User: A helix tyrosine offers its hydroxyl beside a largely hydrophobic set of strands on my target, an archaeal DUF424 domain-containing protein. How does this nanobody meet that site?

Target: MNIVMKITEIRGEILLAAADSDILGKKFREKNLHIEVFPSFYGEVKVTDEMFISSLNMCTIANLVGKHTVELAIENGYIDKDNVLYIDGVPYAQYAKMFQ

Starting nanobody: EVQLLESGGGEVQPGGSLRLSCAASGFTLGLYPTSWYRQAPGKQREWVSTIVRDGTTYYAESVKGRFTISRDNAKNTLYLQMSSLRAEDTAVYYCAKSKHLDVFDPDGEITPDYWGQGTLVTVKP

Model: That tyrosine is Tyr42, and it hydrogen bonds to Asp102 in the binder's CDR3. On either side, the binder's Leu101 and Val103 rest on the target's strands, while CDR1 and CDR2 add further contacts. Numbering is sequential along each chain and follows no antibody scheme. All structures and binding outcomes here are predictions, with no measurements behind them.

User: What does G30Q do in CDR1?

Model: Predicted binding is improved, and this variant becomes the running best. Gly30 has no lasting contact with the target, whereas glutamine reaches the target's Ile10. The binder's Asp102 also settles against Tyr42 of the target. The added packing plausibly accounts for the gain.

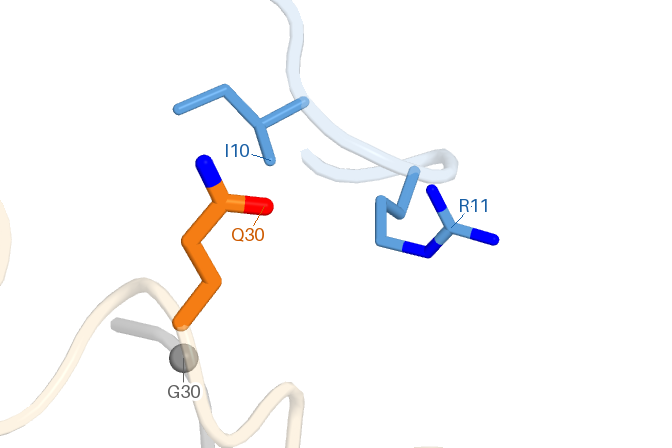
G30Q is shown by Ile10 and Arg11, with the old side chain gray, the new one orange and target residues blue. In every panel, a dashed line is a polar contact in that particular model; a bond that most other predictions lack is treated as absent in the text.

User: What about F104N in CDR3?

Model: The predicted effect is strongly negative. Phe104 pairs its backbone with that of the target's His34, and with asparagine the complex cannot be modelled reliably. Asparagine could make the same backbone bond, so the contacts leave this loss unexplained.

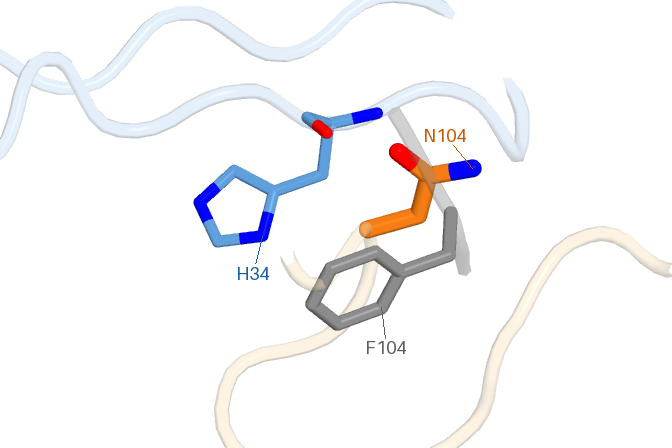
F104N is shown beside the target's His34.

User: And R53W in CDR2 together with V103F in CDR3?

Model: The pair is expected to reduce affinity. Trp53 keeps arginine's contact with the target's Phe41 and adds Ser40. Phe103 picks up the target's His34 but loses Ile35, Leu85 and Tyr92, and the binder's Asp102 loses its backbone hydrogen bond to that tyrosine. The ring may be too large for valine's niche, though neither edit is isolated.

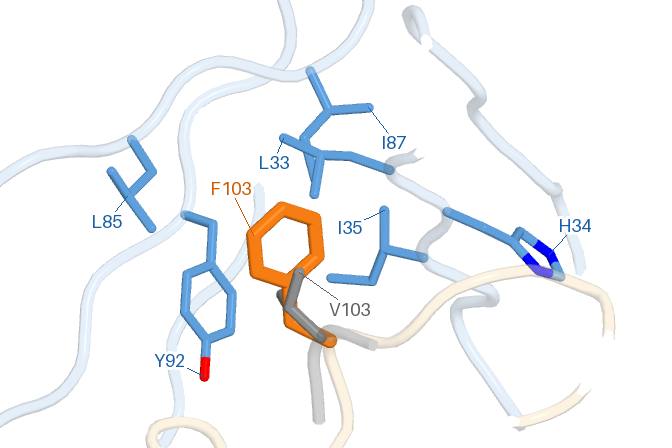
V103F is shown among target residues Leu33, His34, Ile35, Leu85, Ile87 and Tyr92.

User: How does R53A fare with K99L?

Model: The modelled interaction gets much weaker, and no dependable binding arrangement emerges. In the running best, Arg53 lies against the target's Phe41, and Lys99 in CDR3 makes a backbone hydrogen bond to the target's Gln94. Both edits remove a positive charge, and either could be responsible.

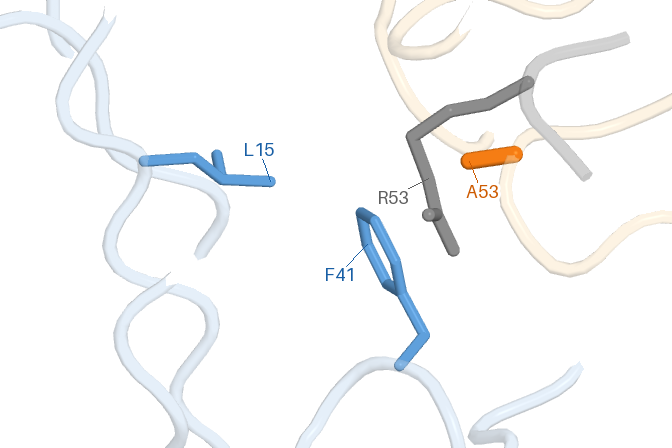
R53A is shown near the target's Leu15 and Phe41.

User: What does R53G do alone?

Model: Predicted binding is reduced, and the binder's placement becomes uncertain. Arginine's long side chain can lie along the ring of the target's Phe41. Glycine offers no such surface and may also loosen CDR2.

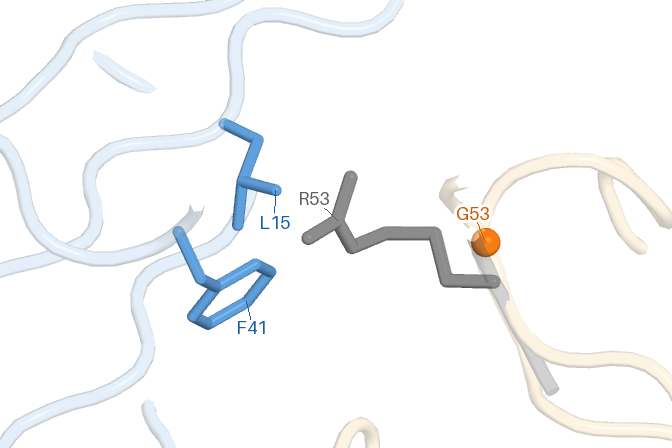
R53G is shown with target residues Leu15 and Phe41.

User: And F104I?

Model: Predicted binding is essentially unchanged, so the running best keeps Phe104. Isoleucine preserves the backbone pairing with the target's His34, making an aromatic ring look dispensable. Given the asparagine result, the position may need a hydrophobic residue comfortable in an extended strand.

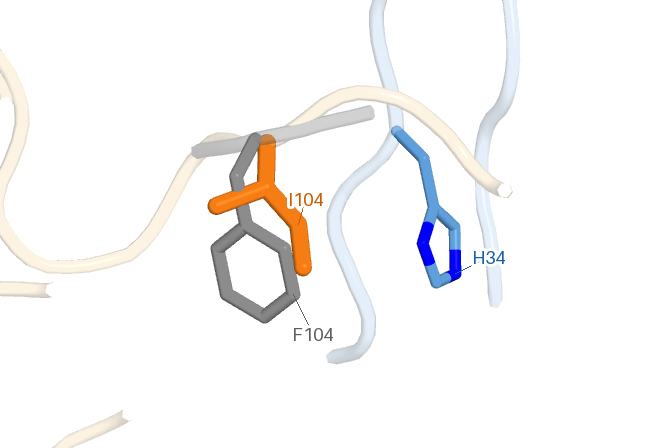
F104I is shown next to His34 of the target.

User: What happens with Y32V in CDR1 plus V103W?

Model: This variant scores far below the running best, with no trustworthy model of the complex. One edit shortens Tyr32, which touches the target's Ile61. The other puts a bulky indole where Val103 fits among the target's Leu33, Ile35, Leu85, Ile87 and Tyr92. Crowding is plausible, but cannot be separated from the loss of the binder's tyrosine.

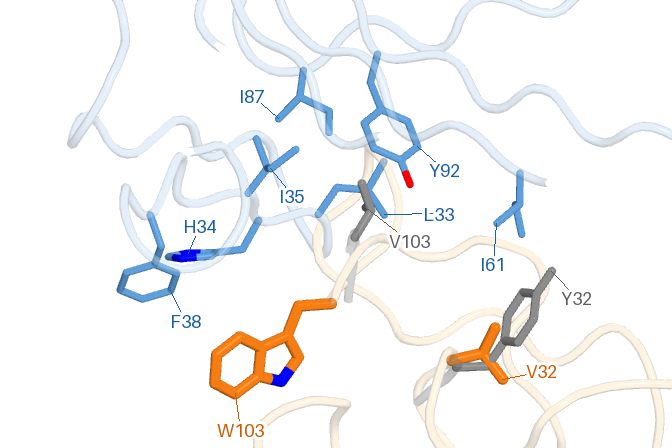
V103W and Y32V are laid onto the earlier design's pose, near target residues including Leu33, Ile35, Ile61, Ile87 and Tyr92.

User: What about D105S, further along CDR3?

Model: It is expected to reduce affinity sharply. Asp105 only grazes the target's Asn32, yet with serine the binder has no clear placement. So faint a contact does not explain the drop.

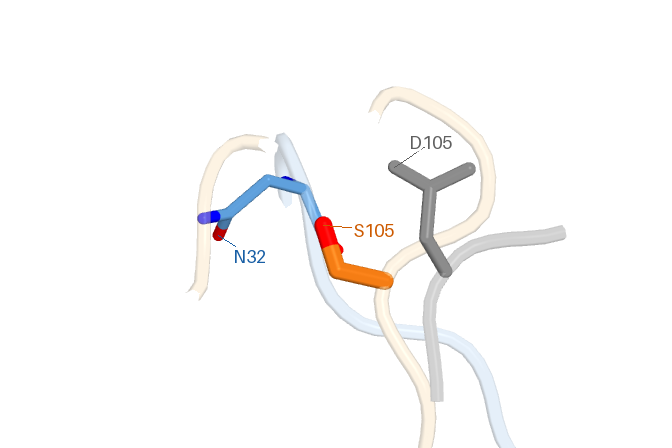
D105S is shown beside the target's Asn32.

User: And D105R combined with T111F?

Model: Predicted binding is greatly reduced, and the bound geometry is unresolved. Both CDR3 positions lie at the rim, Asp105 brushing the target's Asn32 and Thr111 its Leu33. Larger side chains or the reversed charge might disturb the loop, but the contacts do not identify a cause.

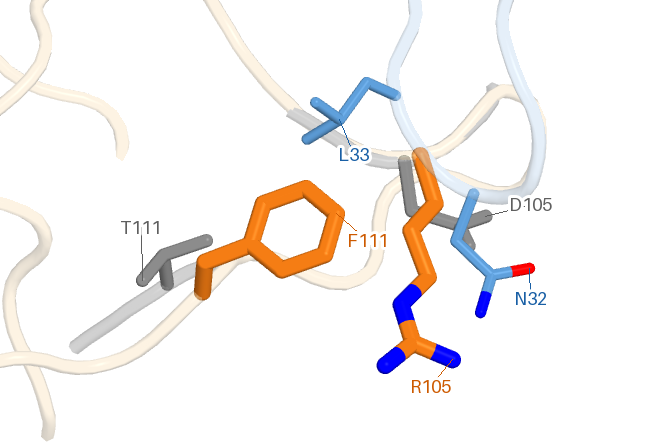
T111F and D105R are shown with the target's Asn32 and Leu33.

User: How does K99N fare?

Model: The predicted effect is large and negative, with no reliable complex to inspect. Lys99 meets the target's Gln94 through a backbone hydrogen bond, which asparagine could in principle retain. Lysine's side chain may instead help shape CDR3, which would also fit the variant containing K99L.

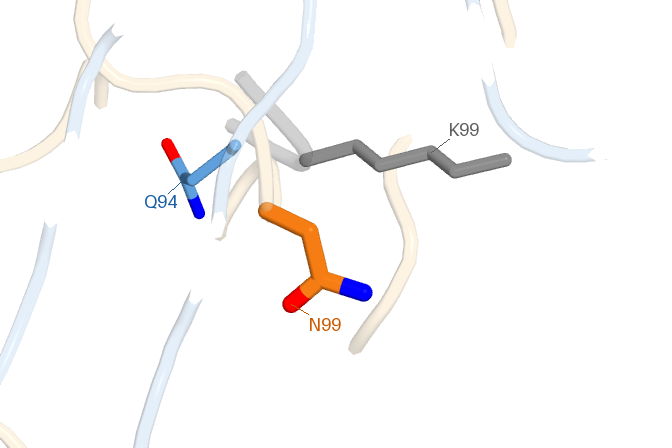
K99N is shown by the target's Gln94.

User: What about L31Y in CDR1 with D102K?

Model: Together they score far below the running best and leave the binding mode in doubt. Leu31 normally rests on the target's Ile10 and Glu13, while Asp102 contacts its Phe41 and hydrogen bonds to its Tyr42. Lysine's side chain cannot accept a hydrogen bond as aspartate's does, though the larger residue at 31 may also contribute.

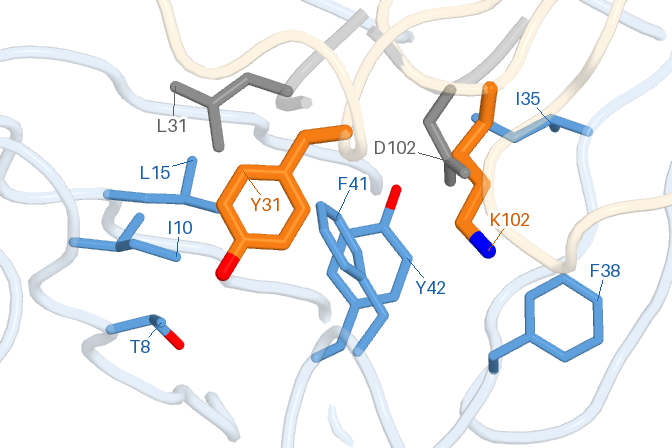
D102K and L31Y are shown with target residues including Ile10, Ile35, Phe41 and Tyr42.

User: And D102S by itself?

Model: The modelled interaction gets far weaker, and no convincing pose remains. Aspartate packs against the target's Phe41 and Tyr42, bonds to the latter, and makes a backbone hydrogen bond to its Tyr92. Serine is polar too, but probably too short, or too weak an acceptor, to replace the carboxylate.

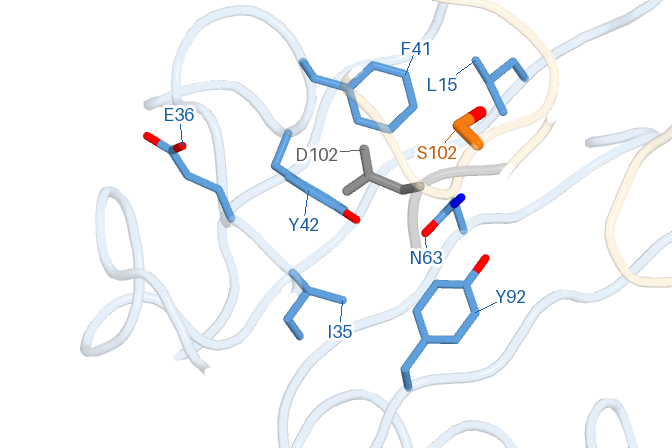
D102S is shown among target residues including Ile35, Phe41, Tyr42 and Tyr92.

User: What does T111Q do?

Model: Predicted binding is reduced. Threonine's light touch on the target's Leu33 disappears, and neighboring contacts shift. The binder's Asp105 and Ile110 now meet that leucine, but Pro106 leaves the target's His34, and Phe104 trades its backbone pairing with that histidine for packing. The new contacts apparently do not compensate.

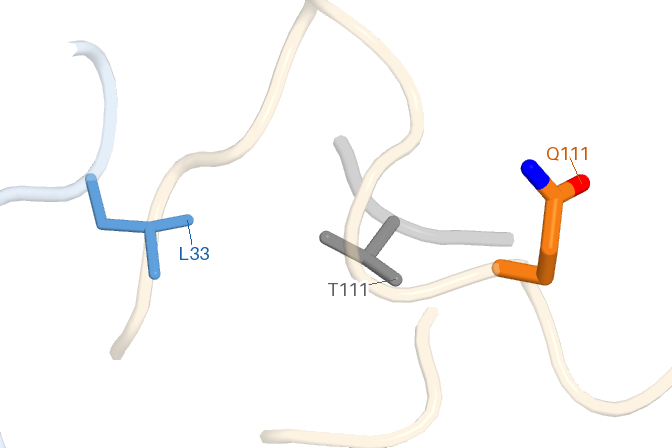
T111Q is shown near the target's Leu33.

User: How about L101N?

Model: A steep fall in affinity is predicted, and the binder cannot be placed with confidence. Leu101 sits against the target's Ile61, Asn63 and Gln94, with a backbone hydrogen bond to the last. Asparagine is similar in size, but its polar amide is probably costly to bury there.

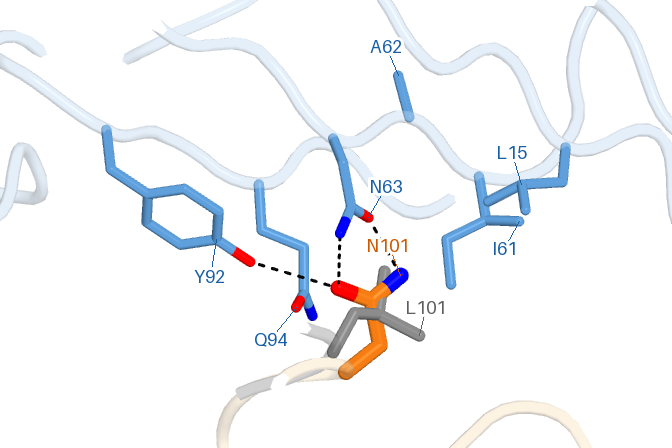
L101N is shown among target residues including Ile61, Asn63, Tyr92 and Gln94.

User: And the neighboring edit, H100Y?

Model: It is expected to enhance affinity, and joins G30Q in the running best. His100 contacts the target's Tyr92, while tyrosine spans its Leu85, Tyr92 and Gln94. The larger, more hydrophobic ring seems to cover these strands more fully.

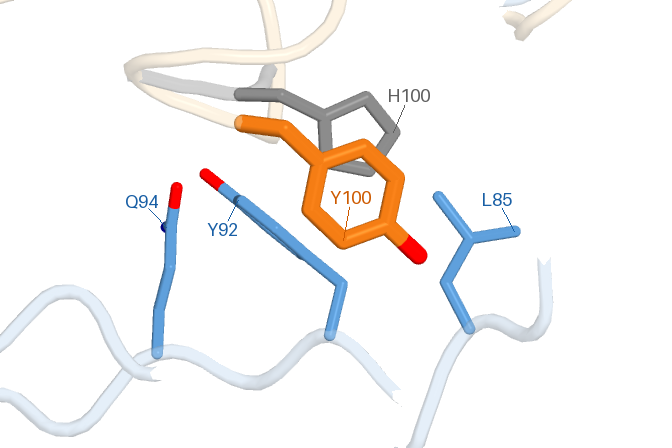
H100Y is shown against the target's Leu85, Tyr92 and Gln94.

User: What does Y100R do from there?

Model: The predicted effect is negative, so Tyr100 stays. Arginine still reaches the target's Leu85 and Tyr92 but gives up Gln94, and the binder's Val103 loses contact with that leucine. A flexible, charged chain appears to suit this patch less well than a flat ring.

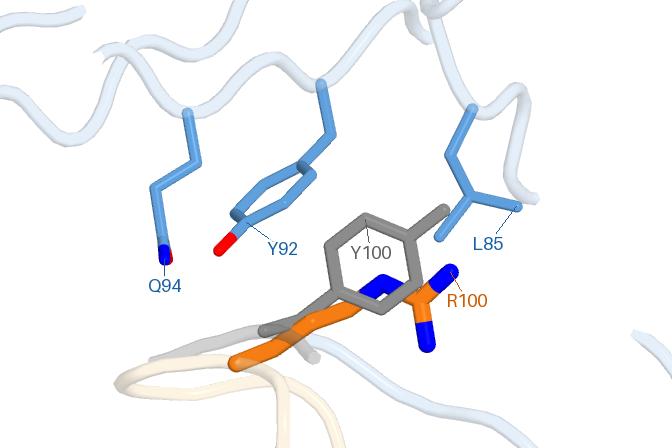
Y100R is shown with target residues Leu85, Tyr92 and Gln94.

User: What about Y32R?

Model: Predicted binding is greatly reduced. Tyr32 leans on the target's Ile61, whereas arginine finds no stable partner, and the binder's Tyr100 loses touch with the target's Gln94. An aromatic residue here may both cover the surface and support CDR3.

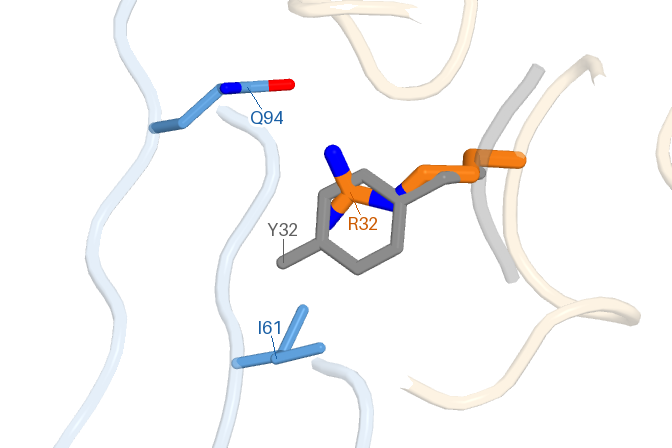
Y32R is shown near the target's Ile61 and Gln94.

User: How does D102S fare with Tyr100 in place?

Model: It again scores far below the running best, without a credible bound structure. Here Asp102 contacts the target's Phe41, Tyr42 and Tyr92 and keeps its hydrogen bonds. The extra packing at binder position 100 does not seem to make aspartate dispensable.

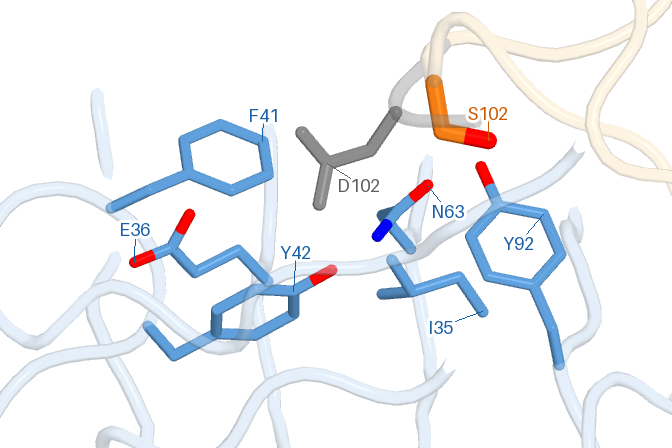
D102S is laid onto the earlier design's pose, near target residues including Phe41, Tyr42 and Tyr92.

User: And Y32W together with D105L?

Model: The modelled interaction gets stronger, and both edits enter the running best. Trp32 meets the target's Gln94 in place of Ile61. Asp105 by now rests on the target's Leu33, and leucine keeps that contact while adding Asn32. The binder's Phe104 gains a backbone hydrogen bond to the target's His34, although Thr28 and Tyr100 stop packing against the target's Arg11 and Gln94, respectively. Leucine may be a better neighbor for a hydrophobic side chain than aspartate, but neither edit can be credited alone.

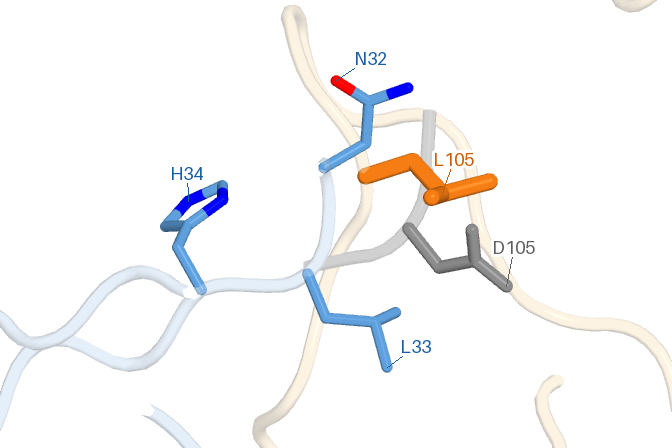
D105L is shown beside the target's Asn32, Leu33 and His34.

User: Which design is best overall?

Model: The variant carrying G30Q, Y32W, H100Y and D105L. Its predicted binding is far better than the starting design's, and its interface is modelled with confidence.

Final nanobody: EVQLLESGGGEVQPGGSLRLSCAASGFTLQLWPTSWYRQAPGKQREWVSTIVRDGTTYYAESVKGRFTISRDNAKNTLYLQMSSLRAEDTAVYYCAKSKYLDVFLPDGEITPDYWGQGTLVTVKP

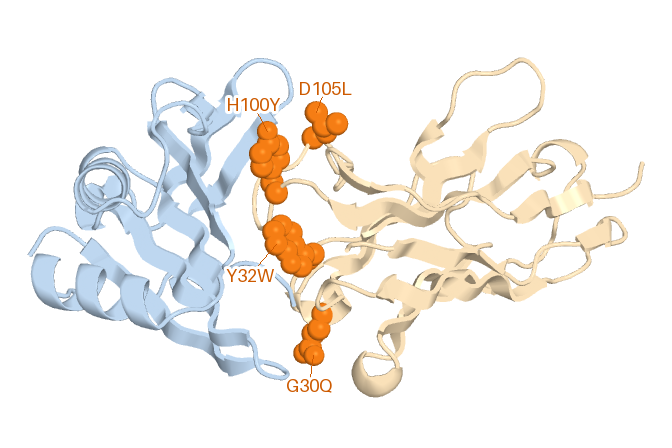
The whole final complex is shown with the target pale blue, the binder pale orange and side chains that differ from the start as orange spheres.

User: So what does this target want from a binder?

Model: The predictions favor an interface carried by CDR3. Binder position 100 prefers tyrosine over the target's Leu85 and Tyr92, position 101 a hydrophobic side chain against Ile61, and position 102 aspartate bonded to Tyr42. A compact valine at 103 fits among the target's hydrophobic strand residues, while phenylalanine or isoleucine at 104 maintains backbone pairing with its His34.

Around that core, they favor the binder's Gln30 reaching the target's Ile10, an aromatic residue at 32, Arg53 against the target's Phe41, and keeping Lys99 and Thr111. Leucine at 105 is supported only alongside Trp32.

They argue against asparagine at 99, 101 or 104, serine at 102 or 105, arginine at 32 or 100, glycine at 53 and glutamine at 111. Large rings at 103 also look unfavorable, although that evidence comes only from paired edits.